# Replacements in a minibinder against an outer membrane lipoprotein-sorting protein

Our target is a bacterial outer membrane lipoprotein-sorting protein: MTWGGRASRGRWIVLLAALLLTSATVPSGAQEGSDKKALEIVQRTIAAYGGEASVYLLRQRGQLRGFVKAYLEDGSTREGEITIRFLHRLEKQDELRQVELRFPNAPTLIITYDGERVWGTENGAPIVLRLRTEAAFRAELKHNYEALLRYREYKAQVKYVGREKRSGIDVDVLDLVRPDGSTTRYFISARTFRILHLEYDVTVPLVNRPIRFRDSFYDFRVVQTTLVPYRTERYEDGRLVQEIRFTEVAYGMQIEESQFRPPGS

We start from this 87-residue minibinder: MKFKSAKEAEDYLFKLLVNILMKNLGMPLPEDGFDVTDEEFEEILKDAYETVTTPRQKNFVKSFHKSHKIKKELGYEQLFDDSDELR

In silico complex, binder last:
């Protein structure tokens, strides 16, 4: 039997038909805010990143390690090591995330989202995060390339903005709109369906204007059946502020919720 | 192929994904690797779909099939071509 059939069959379809009578229109109505063209592009993007099995099973948890370069406003740079650990919680529709930063002659900084709070430590001792640091970290939990791949999980709508040509590459532009109204703009290769960059606004307490973030993705490699950008760049209001170059990426590791608990736990 | 549980079906589809990807990238298959014909692939998906029970599991099998078709349509060389980078 070919998989293209949406045929009514078996106990599965009978139960859904009882709850969803002719409701093939009702379930499709749950996606009414999404454009058909945008959904088609996203389906191709998901396939390019390895498919649903890679996105929902393999990439549910993992660890990334590499080097980070921070570009400071005075034109200087700082280089260090970064480790990112994460766990997507399907039922809670969120991502637990821990970012460890090790710069020379500085305490090890760990920033964690544990499902309720964003908090930080330096060499294991709790610190108070700056408002901008916390705001940027929380925004990244919502605005990342993974969110487009997981749009169903977040109950988000995808909308087609248009086609552009940039640096000789045709890109399709999509917006991902979450139920809370937050929006991420994606720039997707029309040929490979890779997410080449994304943009979003970050609102920081006590700052009256939002900051425009752009994340750009490079050096795509295949890891464990899935496509991963090994180099990323971040711009704030058009200024390059950060580059990350990964050296190790591992999905499906034993990562548990308890690992995101506060120190001393 | 007949599956005894949803978990068995899902595990097998993940192994199948790995084998298909490695073959198409010219990489060595895993130690217990295998190859399937197009007819065998379709039969495996049919059997997995009939075995799994929840809507999430059914969607997983459907999406697995759709993603496979898209990858064949586009070609693995095109999908993994690094020339698409914004400068």
């Amino acid at each position: 039997m070919t998989w293209g059939g949406r045929a009514s069959r078996g106990r599965w379809i009978v139960l859904l038909a009882a709850l969803l009578l002719t409701s093939a229109t009702v379930p499709s109505g749950a996606q009414e805010g999404s454009d058909k063209k945008a959904l088609e592009i996203v389906q191709r993007t998901i396939a390019a990143y390895g498919g649903e099995a890679s996105v929902y099973l393999l990439r549910q948890r993992g660890q990334l390690r590499g080097f980070v370069k921070a570009y400071l406003e005075d034109g200087s740079t700082r280089e260090g090591e970064i480790t990112i650990r994460f766990l997507h919680r399907l039922e809670k529709q969120d991502e637990l995330r821990q970012v460890e930063l090790r710069f020379p002659n500085a305490p090890t900084l760990i920033i964690t989202y544990d499902g309720e709070r964003v908090w930080g430590t330096e060499n294991g001792a709790p610190i108070v995060l700056r408002l901008r640091t916390e705001a940027a970290f929380r925004a990244e939990l919502k605005h990342n390339y993974e969110a487009l791949l997981r749009y169903r999980e977040y109950k988000a709508q995808v909308k087609y903005v248009g086609r552009e040509k940039r640096s000789g590459i045709d890109v399709d532009v999509l917006d991902l709109v979450r139920p809370d109204g937050s929006t991420t703009r994606y720039f997707i290769s029309a040929r490979t369906f890779r997410i080449l960059h994304l943009e979003y606004d970050v609102t920081v307490p006590l700052v009256n204007r939002p900051i425009r973030f752009r994340d750009s993705f490079y050096d795509f490699r295949v890891v464990q059946t899935t496509l991963v950008p090994y180099r990323t760049e971040r711009y704030e209001d058009g200024r390059l502020v950060q580059e990350i170059r990964f050296t190790e990426v591992a999905y499906g590791m034993q990562i548990e919720e308890s690992q995101f608990r506060p120190p001393g736990s | 192929m007949k599956f005894k549980s949803a978990k068995e079906a899902e595990d097998y589809l993940f192994k199948l994904l790995v084998n298909i990807l490695m073959k198409n990238l010219g990489m060595p298959l895993p130690e217990d690797g295998f190859d399937v014909t197009d007819e065998e692939f379709e039969e495996i998906l049919k059997d997995a779909y009939e075995t799994v029970t929840t809507p999430r599991q059914k969607n997983f099998v459907k999406s697995f099939h759709k993603s496979h078709k898209i990858k064949k349509e586009l070609g693995y060389e095109q999908l993994f071509d690094d020339s698409d980078e914004l400068r």

All structures and binding effects here are predicted from computed interfaces, and none is measured.

1. We begin with binder Asp84 to Asn, and this mutant should bind less avidly than the starting design, our first baseline. From the binder's tail, the aspartate touches target Ile169, hydrogen-bonds to Ser189 and Thr192, and forms a salt bridge with Arg191. Asparagine has a similar shape but yields no reliable pose, which suggests that the charge matters.

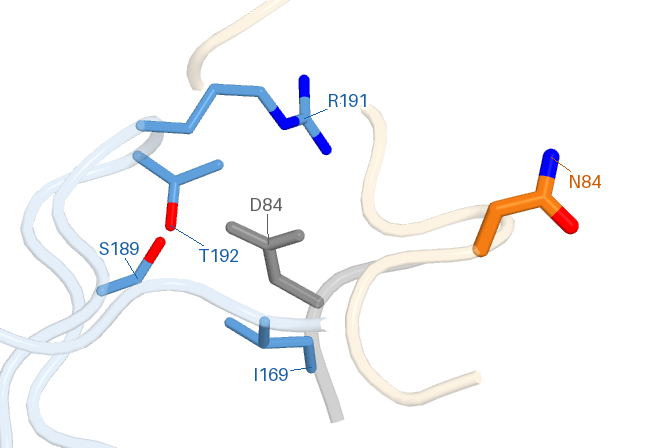
Asp84 to Asn laid onto the earlier pose, with the old side chain gray, the new one orange, and target Ile169, Ser189, Arg191 and Thr192 blue. In every panel, a dashed line is a polar contact in that particular model; the description keeps to bonds found in a majority of the models.

2. Next is binder Val61 to Trp, and its predicted effect on binding is detrimental. The valine, in helix 3, has no steady contact with the target, and the mutant cannot be placed with confidence. The contacts offer no explanation, though the bulky ring may be hard to accommodate.

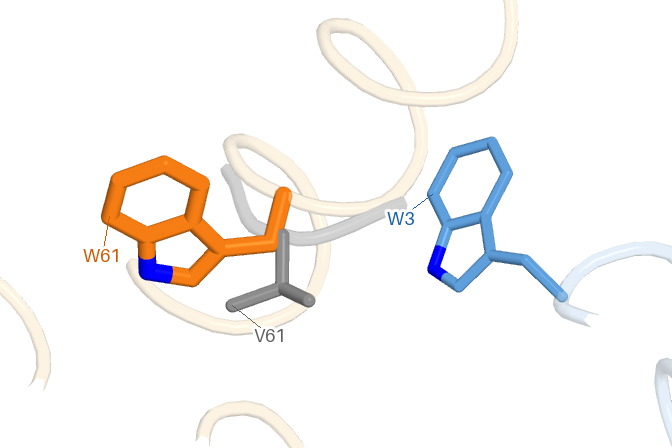
Val61 to Trp laid onto the earlier pose, with target Trp3.

3. Carrying Glu50 to Asp, the binder is about unchanged in predicted binding, so we keep the baseline. Neither acid engages the target from this spot in helix 2. The pose shifts and binder Glu73 loses its salt bridge to target Arg44, apparently at little cost.

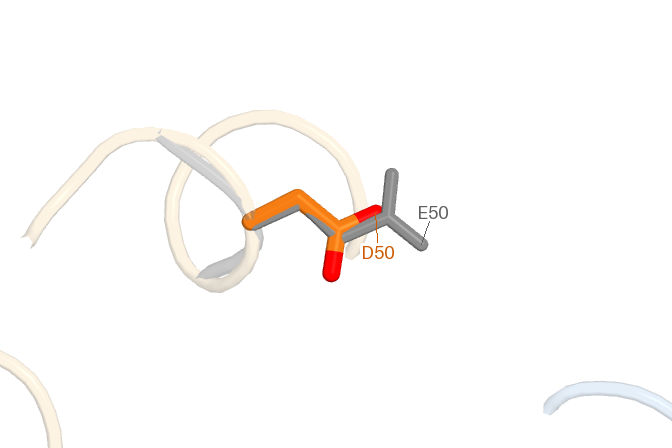
Glu50 to Asp, with the old binder laid onto the new pose and no target residue close enough to draw.

4. With binder Leu79 to Val in place, predicted binding falls. This helix 4 leucine rests against target Ala48, while its backbone hydrogen-bonds to target Arg194. The valine version finds no dependable pose, perhaps because a shorter side chain, branched close to the backbone, fits the spot poorly.

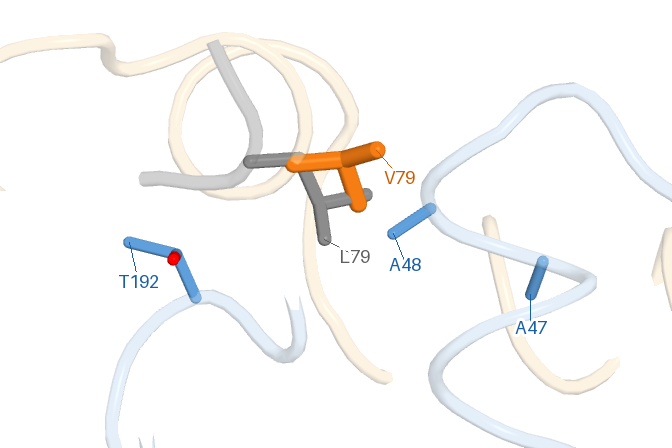
Leu79 to Val, with target Ala47, Ala48 and Thr192.

5. At the same binder position, the Leu79 to Phe mutant should bind less avidly than the baseline. Again the contacts with target Ala48 and Arg194 give way to an uncertain pose. Since a smaller and a larger hydrophobic residue both fall short, leucine's shape seems to count.

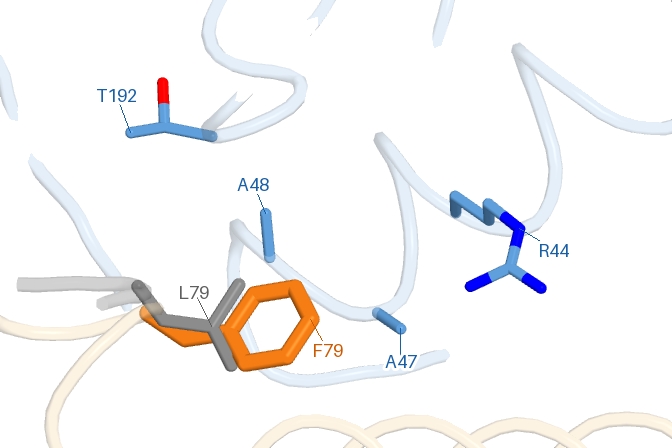
Leu79 to Phe, with target Arg44, Ala47, Ala48 and Thr192.

6. The computed effect of binder Glu73 to Tyr is unfavorable. In the baseline, this helix 3 glutamate pairs with target Arg44. Tyrosine cannot make that salt bridge, and the mutant's placement is unclear. But round 3 lost the same bridge with little effect, so its loss is an incomplete explanation.

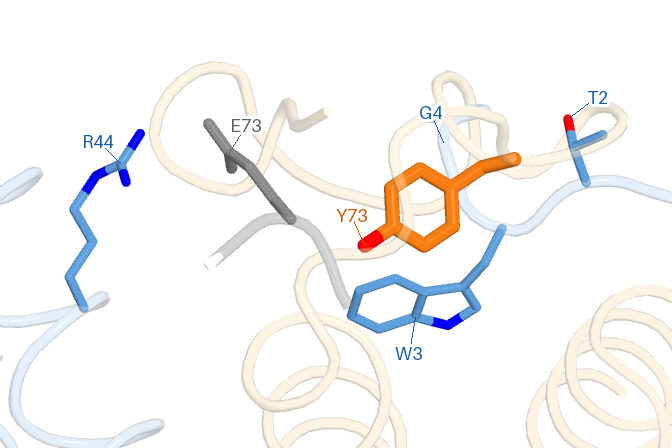
Glu73 to Tyr laid onto the earlier pose, with target Thr2, Trp3, Gly4 and Arg44.

7. Carrying Glu73 to Ala, the binder is predicted to be impaired relative to the baseline. Alanine has neither the charge nor the reach to pair with target Arg44, and no convincing pose emerges. Excess bulk therefore cannot account for both results at this position.

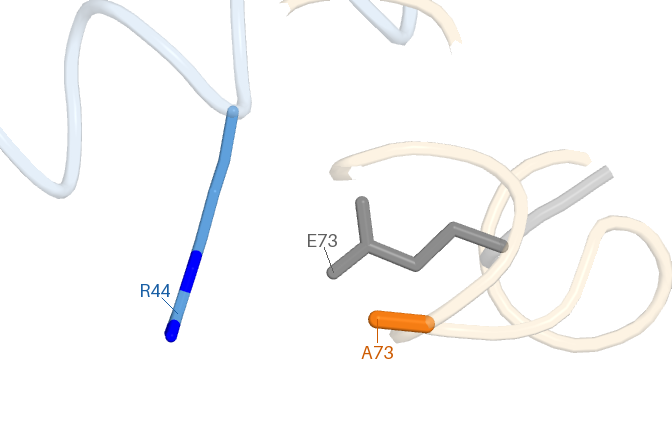
Glu73 to Ala, with target Arg44.

8. With binder Ser67 to Phe, modelled binding drops. The small serine in helix 3 lies against target Ala47, whereas the mutant has no well-defined pose. There may be too little room for a ring where these two helices meet.

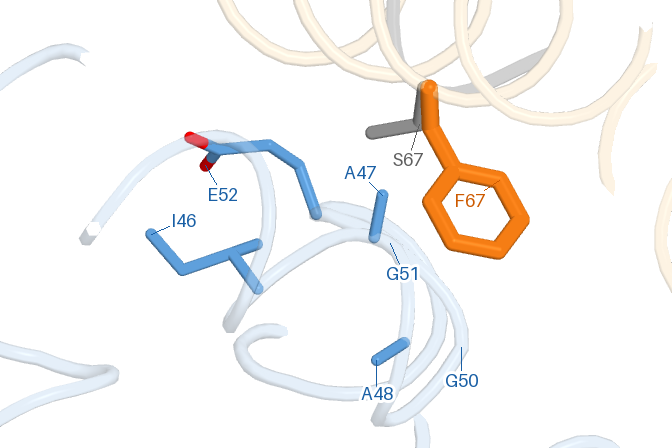
Ser67 to Phe laid onto the earlier pose, with target Ile46, Ala47, Ala48, Gly50, Gly51 and Glu52.

9. The binder's Leu17 to His mutant should bind far more avidly than the baseline. Leucine, in helix 1, simply leans on target Thr225. Histidine hydrogen-bonds to target Ser54 and Thr225 and fits against Gly50 and Ala53. Its ring nitrogens probably suit those hydroxyl groups, to which leucine offers no polar partner. The pose also shifts: binder Phe60, Phe64 and Lys66 gain contacts with target Glu52, Ala53 and Gln43, respectively, while binder Ser63 loses its hydrogen bond to target Glu52. We carry His17 forward in a new baseline.

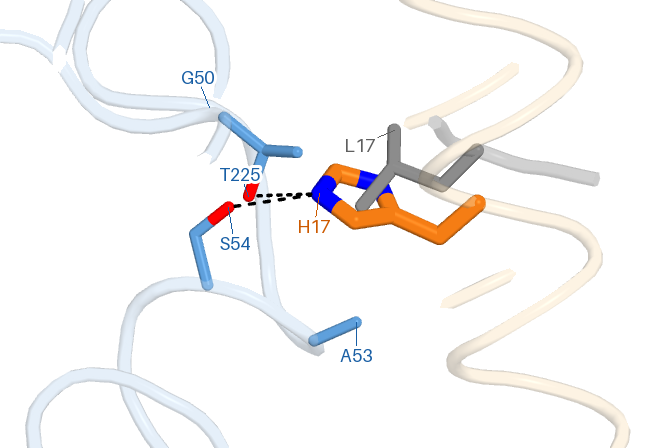
Leu17 to His, with target Gly50, Ala53, Ser54 and Thr225.

10. The predicted effect of binder Leu74 to Asp is severely detrimental. This helix 3 leucine nestles against target Arg44 and Phe193, and with aspartate the complex has no trustworthy pose. Despite the nearby arginine, the patch seems to need a hydrophobic cover that a short, charged side chain cannot supply.

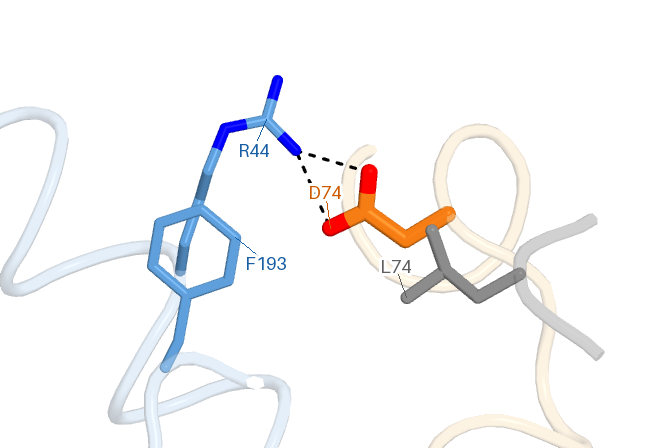
Leu74 to Asp, with target Arg44 and Phe193.

11. Carrying Leu86 to Ile, the binder is essentially unchanged in computed binding. The tail leucine contacts target Leu196, His197 and Tyr218, whereas isoleucine meets target Ile169 in a shifted pose. Binder Asp84 gains a hydrogen bond to the backbone of target Asp219, and binder Asp81 loses its salt bridge to target Arg191. The trades appear to cancel, and Leu86 stays.

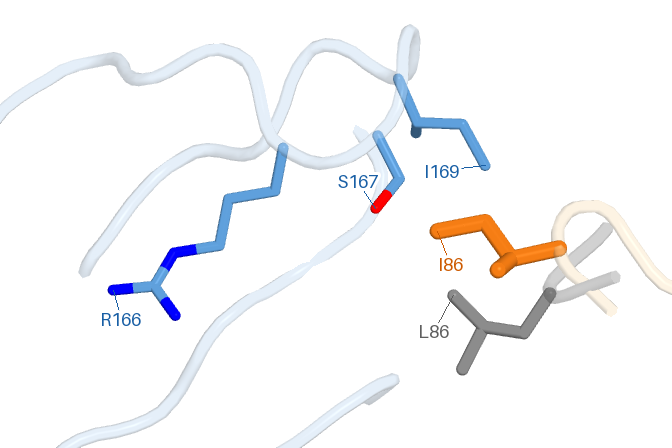
Leu86 to Ile, with the old binder laid onto the new pose beside target Arg166, Ser167 and Ile169.

12. With binder Phe80 to Ile in place, predicted binding falls sharply. The ring in helix 4 sits against target Val222 and Leu227, but isoleucine only grazes target Arg194 and Val222. The pose shifts and the tail exchanges several polar contacts. The likely cost is the loss of the ring's broad hydrophobic face.

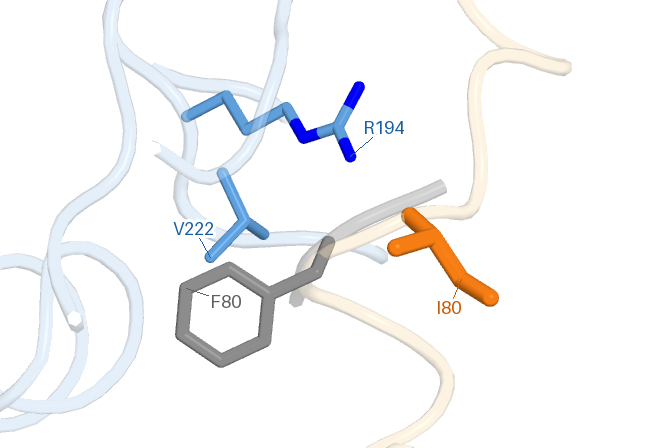
Phe80 to Ile, with the old binder laid onto the new pose beside target Arg194 and Val222.

13. The binder's Leu21 to Met mutant should hold the target much more tightly than the baseline does. Both side chains touch target Thr225 from helix 1, so the local contact does not explain the gain. Flexible methionine may let the binder seat differently. In the shifted pose, binder Phe80 reaches target Ala48 and binder Asp84 engages target Ile169 and Ser189, although other tail contacts are lost. Met21 joins the baseline.

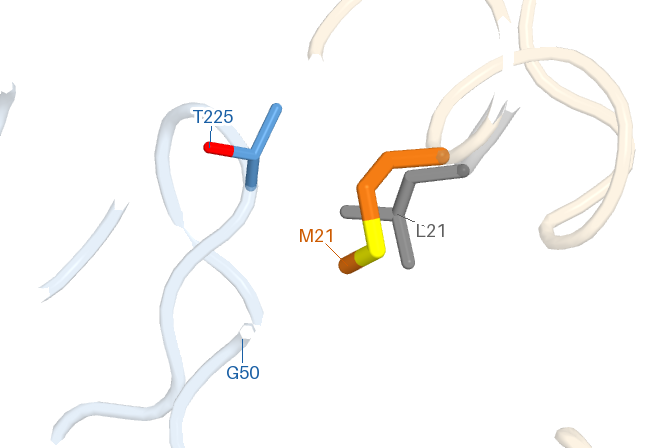
Leu21 to Met, with target Gly50 and Thr225.

14. The effect of binder Phe80 to Asn is expected to be detrimental. The ring now lies against target Ala48 and Val222, while asparagine merely brushes target Arg194 and Val222. As the pose moves, binder Val18 leaves target Thr225, and binder Leu79 loses its backbone hydrogen bond to target Arg194. As in round 12, a smaller side chain seems unable to stand in for the ring.

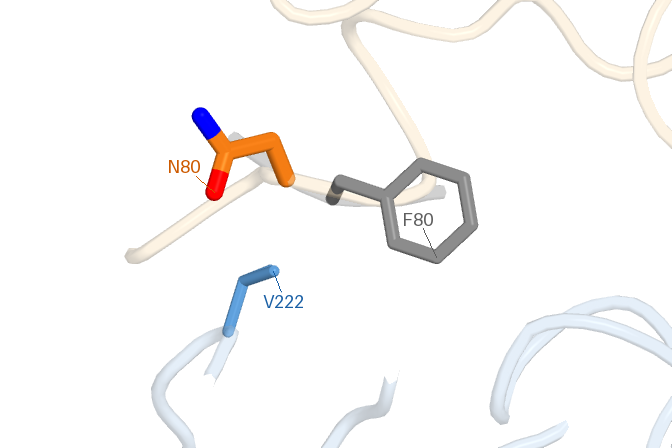
Phe80 to Asn, with the old binder laid onto the new pose beside target Val222.

15. Carrying Asp81 to Gly, the binder is improved in predicted binding. In the baseline this aspartate, just past helix 4, hardly reaches target Arg194, whereas glycine makes a backbone hydrogen bond to it. Glycine's flexibility may help the tail settle, since binder Glu85 now contacts target Ile169 and hydrogen-bonds to Ser189 and Thr192. Some contacts go, including that of binder Phe80 with target Val222. We keep this replacement.

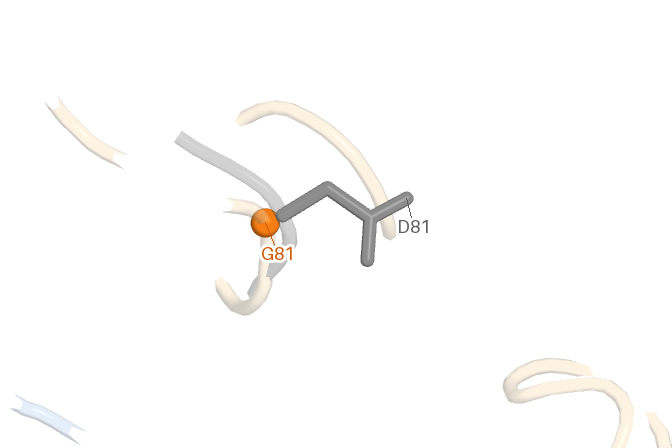
Asp81 to Gly, with the old binder laid onto the new pose and no target residue close enough to draw.

16. With binder Glu73 to Met in place, predicted binding stays about level, and the baseline stands. The glutamate has no steady target contact in this baseline, and methionine only skims target Arg44, so there seems little to lose or gain. Tyrosine and alanine were tried on a different baseline, which limits any comparison with them.

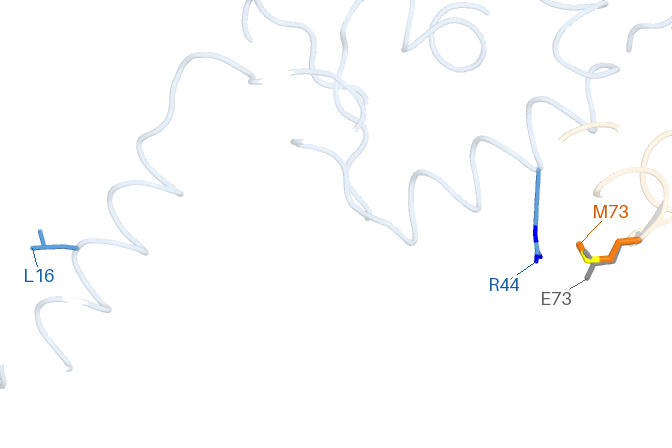
Glu73 to Met, with target Leu16 and Arg44.

The best design of the series combines Leu17 to His, Leu21 to Met and Asp81 to Gly, and has a confidently modelled interface. It is predicted to bind far better than the start, and this is its sequence: MKFKSAKEAEDYLFKLHVNIMMKNLGMPLPEDGFDVTDEEFEEILKDAYETVTTPRQKNFVKSFHKSHKIKKELGYEQLFGDSDELR

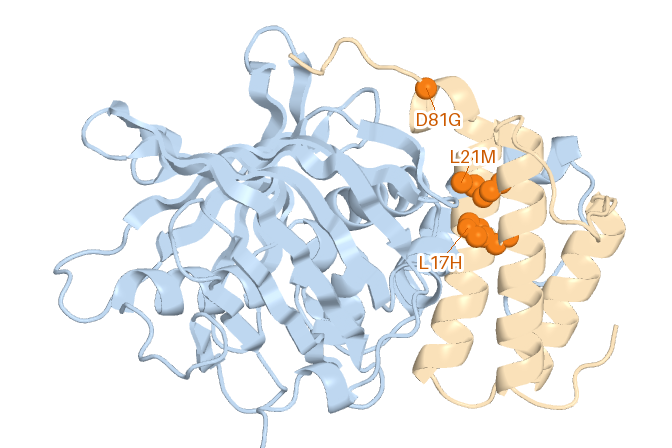
The whole final complex, with the target pale blue, the binder pale orange and the side chains that differ from the start as orange spheres.

So what does this target want from a binder? In helix 1, the predictions favor histidine at position 17, hydrogen-bonding to target Ser54 and Thr225, and methionine at position 21 against that same threonine. They favor well-fitted hydrophobic side chains further along: binder Leu74 against target Arg44 and Phe193, and binder Leu79 and the aromatic Phe80 against target Ala48. In the tail, they favor glycine at 81 and an acid at 84, which joins binder Glu85 in pairing with target Arg191.

The predictions argue against large rings at binder positions 61 and 67, aspartate at 74, valine or phenylalanine at 79, smaller side chains at 80, and a neutral amide at 84. Position 73 is less clear, with tyrosine and alanine disfavored in one setting and methionine tolerated in another. Conservative replacements at 50 and 86 make little predicted difference.